The target is a gamma-glutamylcyclotransferase AIG2-like domain-containing protein from Candidatus Roizmanbacteria.

Target sequence, possibly a single domain: MIQYSMDPALKKVVFTFGTLYEPRITKALLGELPEYFDAELVGFSIYRGGPDQLPDKVKQDIIAHRGSLGGLTYHFAKPDDSENVITGRAWMITDLQEKILDAWERYPAWYQKQDVEVQDKQGHLKKAFVYTQDGDGDLVDLAVFERVPGGVQEYISEAKRVREDVLNHI

Starting nanobody, numbered sequentially along the chain: EVQLVESGGGLVQPGGSLRLSCVGSGRTDDILFMGWYRQAPGQEPEFLARIYRRGRTFYADSVKGRFTISRDLAKSTVYLQMDYLKPEDTAVYYCNARLSPDGDDAWGQGTQVTVSS

No experiment backs the structures or binding outcomes described here; all are computed predictions.

## Round 1

The nanobody changes M34R, R56Y and G103W are together predicted to strengthen binding, and this design becomes the template.

In CDR2, R56 lies against the target's E83 and V85, with hydrogen bonds to E83. Y56 instead hydrogen-bonds to the target's E40 and rests on V42 and V85, a good match for a ring with a polar tip. In CDR3, W103 covers target residues D115, V116 and E117, where glycine makes no lasting contact. Position 34 stays off the interface. The pose also shifts, bringing the nanobody's F58 against the target's E40 and K121. The two new rings plausibly explain the gain, though neither is tested alone.

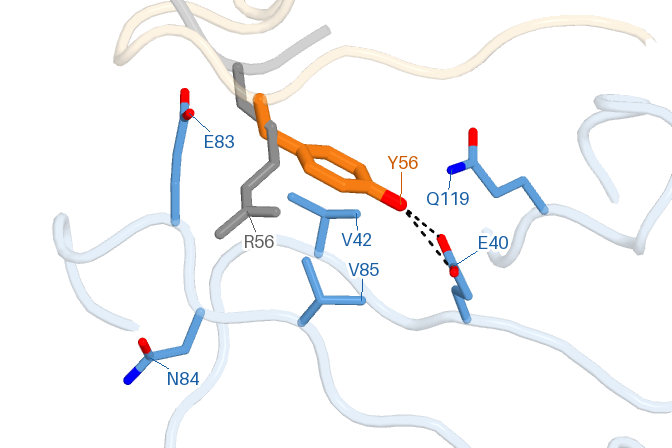
R56Y near target residues E40, V42, E83 and V85, with the old side chain gray, the new one orange and the target's residues blue. Here and below, any dashes link polar atoms that lie close in one sampled model; the description keeps to bonds found in a majority of the models.

## Round 2

With L32V, F33L and F58Y, predicted affinity falls sharply.

In the template, L32 only grazes the target's E83, F33 leans on its L125, and F58 fits against its E40, Q119, K121 and G123. The variant has no reliable pose, so its contacts are unknown. Losing the ring at 33 or crowding a hydroxyl in at 58 could each be responsible.

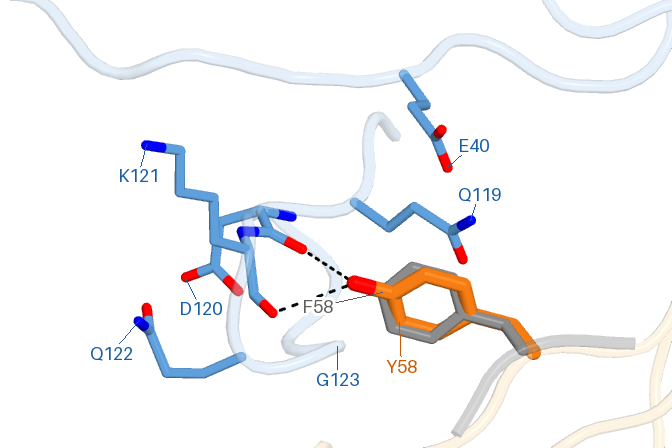
F58Y beside target residues E40, Q119, K121 and G123.

## Round 3

The calculation strongly disfavors L32I, Y52K and Y56H.

The template's Y52 contacts the target's V42 and E83 and hydrogen-bonds to Q119, while Y56 links E40 to the two target valines. The variant cannot be placed with confidence. Flexible lysine and the smaller, more polar histidine probably cover V42 less well than the tyrosines do; the change at peripheral position 32 is conservative.

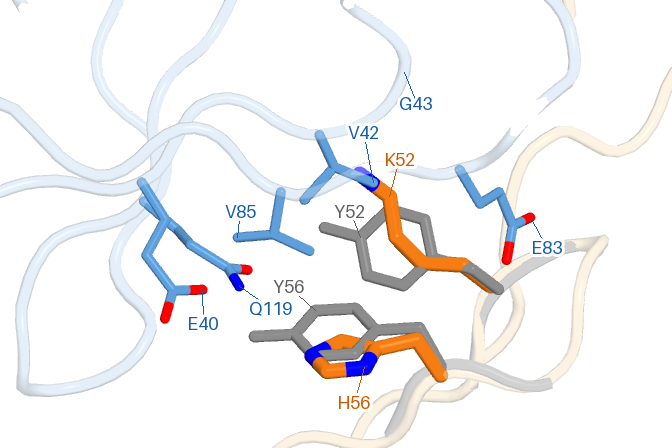
Y56H and Y52K laid onto the template's pose, near target residues E40, V42, E83, V85 and Q119.

## Round 4

L32R, Y52W and S100P give a design that is superior by the score, and it takes over as the template.

R32 reaches the target's backbone at V42 and forms a hydrogen bond that leucine cannot make. W52 gives up the tyrosine's bond to the target's Q119 but stays against V42 and E83, with a broader ring. Neither serine nor proline at 100 holds a contact. The new bond, the larger ring or a stiffer CDR3 might each contribute.

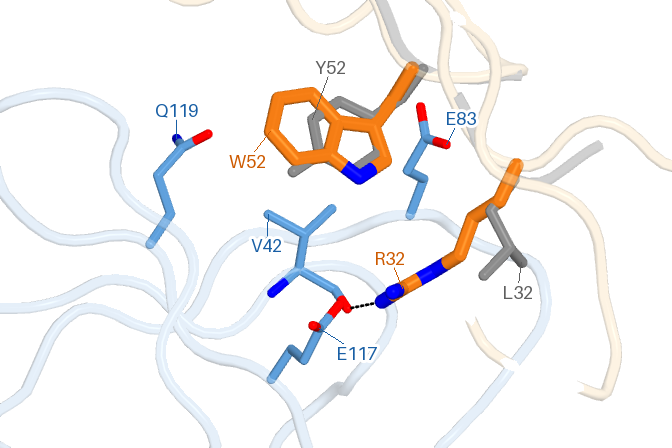
Y52W and L32R with target residues V42, E83, E117 and Q119.

## Round 5

Combining R50V, R98Q and W103Q is expected to hurt binding badly.

The template's R50 hydrogen-bonds to the target's Q119 and G123 backbone and lies along L125. R98 forms a salt bridge with the target's E117, and W103 covers V116 and E117. No dependable pose emerges for the variant. Valine cannot make the side-chain hydrogen bonds, and the glutamines supply neither charge nor ring, so the design probably loses several anchors at once.

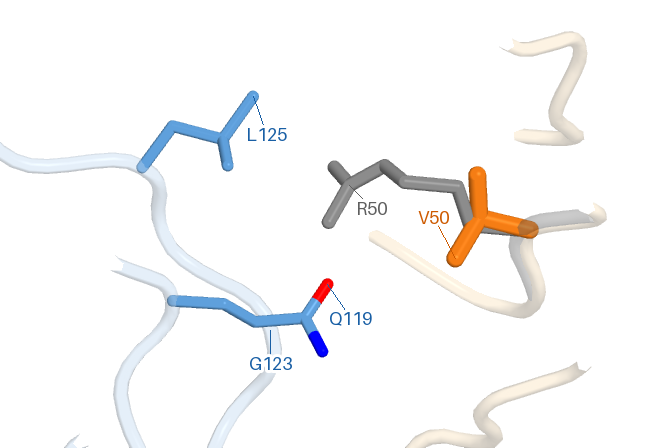
R50V laid onto the template's pose, facing target residues Q119, G123 and L125.

## Round 6

R53K, R54Y and Y56F are predicted to weaken binding greatly.

K53 loses the backbone hydrogen bond that R53 makes to the target's E83. Y54 still lies along the target's D81–E83 loop and bonds to D81, but it too loses a backbone bond to E83. F56 keeps the contact with the target valines yet has no hydroxyl for E40. Elsewhere, R32 gains a salt bridge to the target's E117 and W52 reaches L125. These gains apparently cannot offset the lost CDR2 hydrogen bonds.

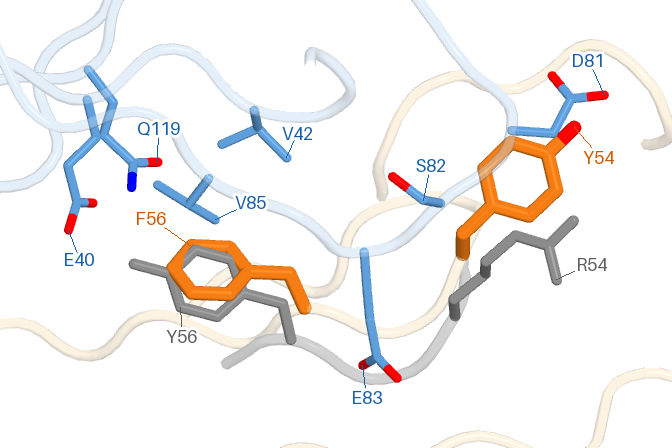
Y56F and R54Y among target residues E40, V42, D81, S82, E83 and V85.

## Round 7

The design carrying R32Y, G55I and F58N is far inferior by the score.

Y32 merely brushes the target's V42, where arginine makes a hydrogen bond. N58 bonds to the target's Q119 but gives up the ring's spread over Q119, K121 and G123, and W103 slips off V116. Both I55 and Y56 gain backbone bonds to the target's E83. The extra polar contacts seem a poor trade for the lost surface.

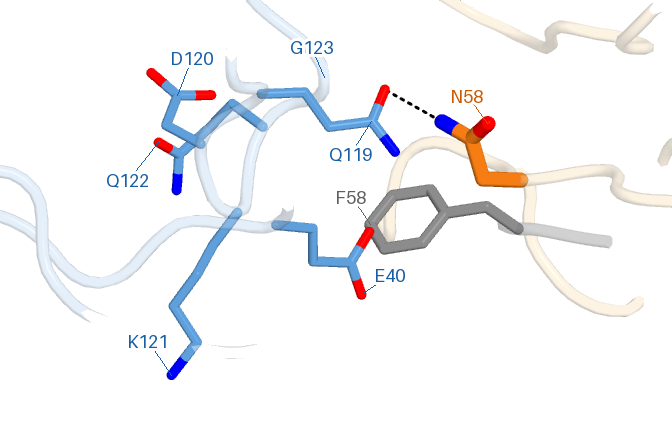
F58N next to target residues Q119, K121 and G123.

## Round 8

Predicted affinity drops steeply with R53Y, Y56L and F58L.

Y53 preserves the backbone bond to the target's E83, though it removes a positive charge near that acidic loop. L56 touches the target's V42, E83 and V85 and adds a backbone bond to E83, but cannot bond to E40. L58 retains Q119 while losing K121 and G123. Leucine keeps these positions hydrophobic, but appears to lack the reach of the rings.

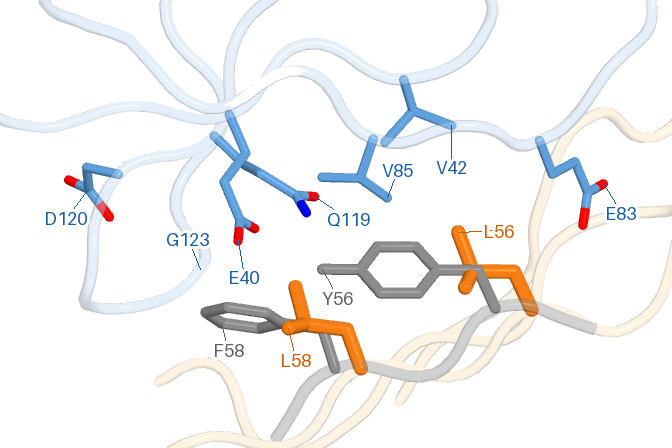
Y56L and F58L with target residues E40, V42, V85, Q119 and G123.

## Round 9

G55Y, Y56T and F58Y are heavily disfavored by the calculation.

The modelled complex is too uncertain to show new contacts. Threonine is probably too short to span the target's E40, V42 and V85 as Y56 does. Tyrosine at 55, where glycine only skims the target's E83, may strain the CDR2 turn. F58Y again accompanies an uncertain pose, as in round 2, but again alongside other changes.

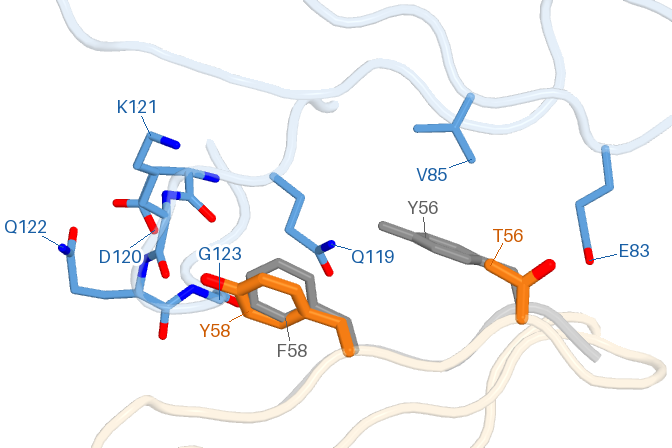
F58Y and Y56T laid onto the template's pose, near target residues E83, V85, Q119, K121 and G123.

## Round 10

Together, R54K, F58P and R98L are expected to hurt binding severely.

In the template, R54 hydrogen-bonds to the target's D81 and E83, F58 covers the turn around K121, and R98 pairs with E117. The variant yields no trustworthy pose. Lysine preserves the charge at 54, but leucine cannot form the salt bridge, and proline both removes a ring and may distort the nanobody's strand.

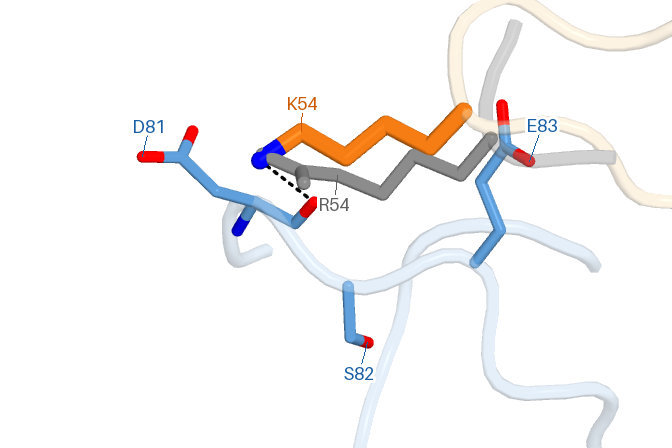
R54K beside target residues D81, S82 and E83.

## Round 11

Predicted affinity rises with R32K, T57I and P101G, which are carried forward in a new template.

K32 loses the arginine's bond to the target's V42 backbone and only glances off E83, so that bond is evidently dispensable. Positions 57 and 101 have no lasting target contact before or after. The changed residues' contacts do not explain the gain. An indirect effect on loop shape is possible: in this template, G55 and Y56 make backbone bonds to the target's E83, and W103 extends to K127.

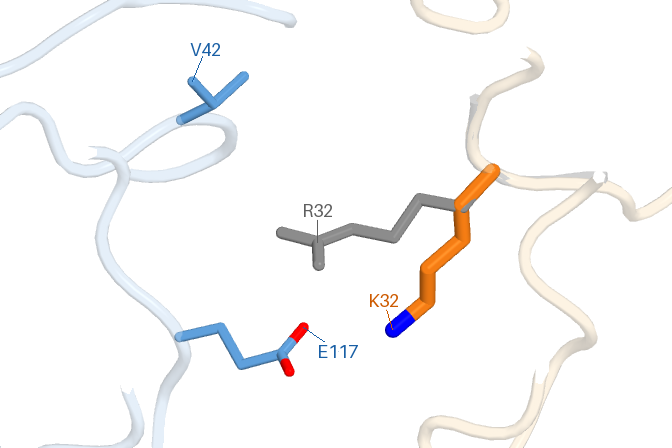
R32K with target residues V42 and E117.

## Round 12

R53H, G55Y and F58L are predicted to weaken binding by a wide margin.

H53 and Y55 keep their backbone bonds to the target's E83, and Y55 also leans against it. As in round 8, however, L58 holds Q119 but leaves the target's K121 and G123 uncovered. R54 also loses touch with the target's S82. The smaller side chain at 58 is a likely cause, although both rounds also replace R53.

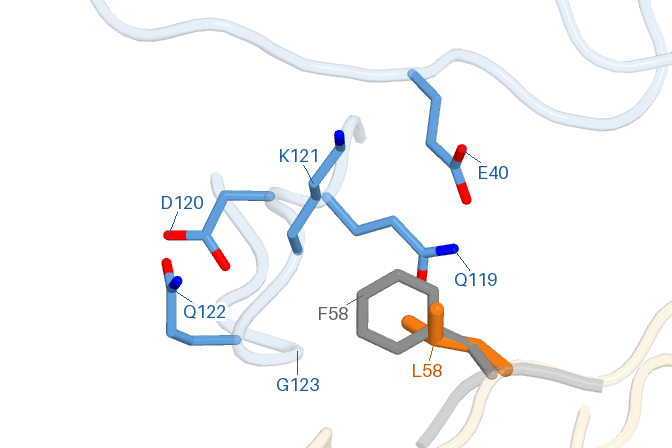
F58L facing target residues Q119, K121 and G123.

## Round 13

The calculation disfavors R54Y, I57L and W103Y.

Y54 keeps the backbone bond to the target's E83 and touches D81 instead of S82, but brings no positive charge to this acidic loop. Y103 still meets the target's E117 and K127 while losing D115 and V116, which suggests that tryptophan's breadth matters. Position 57 remains out of contact, and W52 moves off the target's E83.

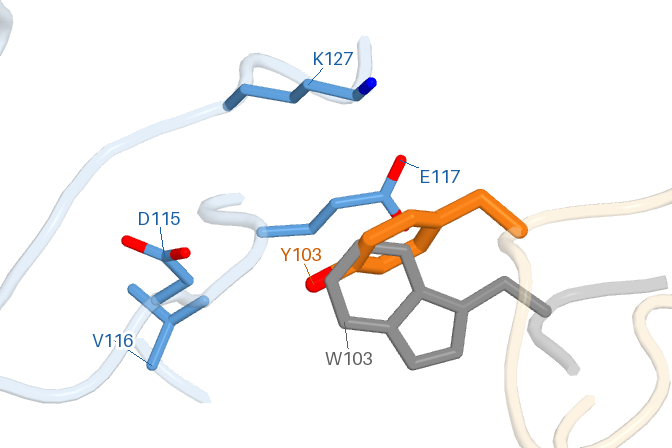
W103Y against target residues D115, V116, E117 and K127.

## Round 14

With K32N, G55K and Y56R, the design is much inferior by the score.

Restoring arginine at 56 creates a salt bridge to the target's E40 and keeps V85, but sacrifices V42 and the backbone bond to E83. Neither N32 nor K55 holds a contact, so the bond from 55 to E83 goes too. W52 also leaves E83, while F58 picks up the target's Q122. An exposed charge pair seems insufficient to replace the ring and the hold on E83.

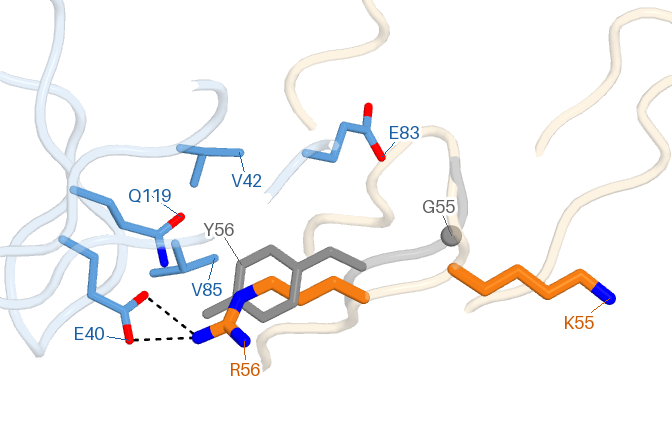
Y56R and G55K near target residues E40, V42, E83 and V85.

## Round 15

F33Y, G55Q and F58V lower the predicted affinity.

Y33 meets the target's L125 just as phenylalanine does. Q55 loses the backbone bond to the target's E83, and V58 touches Q119 without reaching K121 or G123. W52 trades E83 for L125 and a hydrogen bond to Q119. The thinner coverage at 58 and the looser grip on E83 probably outweigh those additions.

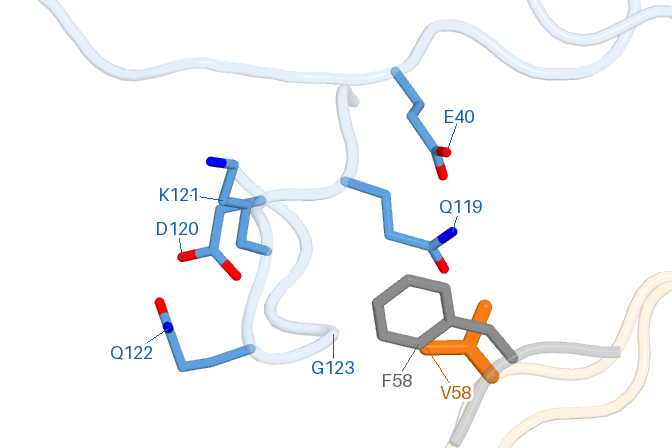
F58V near target residues Q119, K121 and G123.

## The final design

The best design overall is the round 11 template, which is far superior to the start by the score and has a confidently predicted interface. It carries L32K, M34R, Y52W, R56Y, T57I, S100P, P101G and G103W.

Final sequence: EVQLVESGGGLVQPGGSLRLSCVGSGRTDDIKFRGWYRQAPGQEPEFLARIWRRGYIFYADSVKGRFTISRDLAKSTVYLQMDYLKPEDTAVYYCNARLPGDWDDAWGQGTQVTVSS

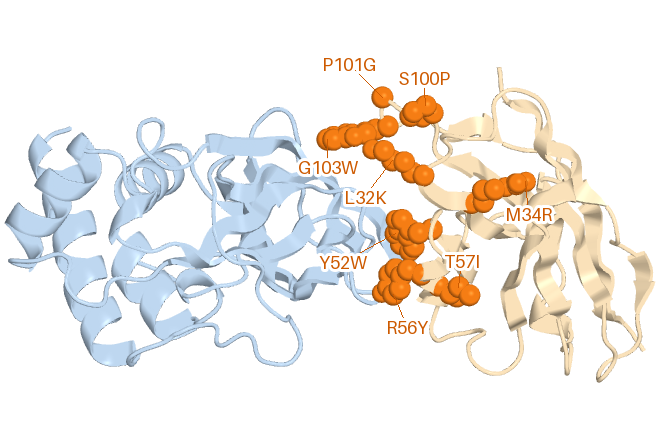
The final complex, with the target pale blue, the nanobody pale orange and the side chains that differ from the start as orange spheres.

## What the target wants

The predictions favor broad aromatic side chains on the target's strands: W52 over V42, Y56 over V42 and V85 with its hydroxyl at E40, F58 across Q119, K121 and G123, and W103 along D115–E117 and K127. The nanobody's F33 and F47 add contacts with the target's L125 and G123, respectively.

The favored designs also keep their polar anchors. R50 bonds to the target's Q119 and G123, and R98 pairs with E117. The backbone of nanobody residues 53–56 grips the target's E83, with arginines at 53 and 54 and glycine at 55. Nanobody positions 32, 34, 57, 100 and 101 make little direct contact and tolerate some change.

The calculations argue against shrinking the interface rings, removing the arginine anchors or adding a side chain at 55. Every design that replaces F58 or Y56 is disfavored, even when it gains a hydrogen bond or salt bridge. Because changes always come in groups, each single-position preference remains an inference.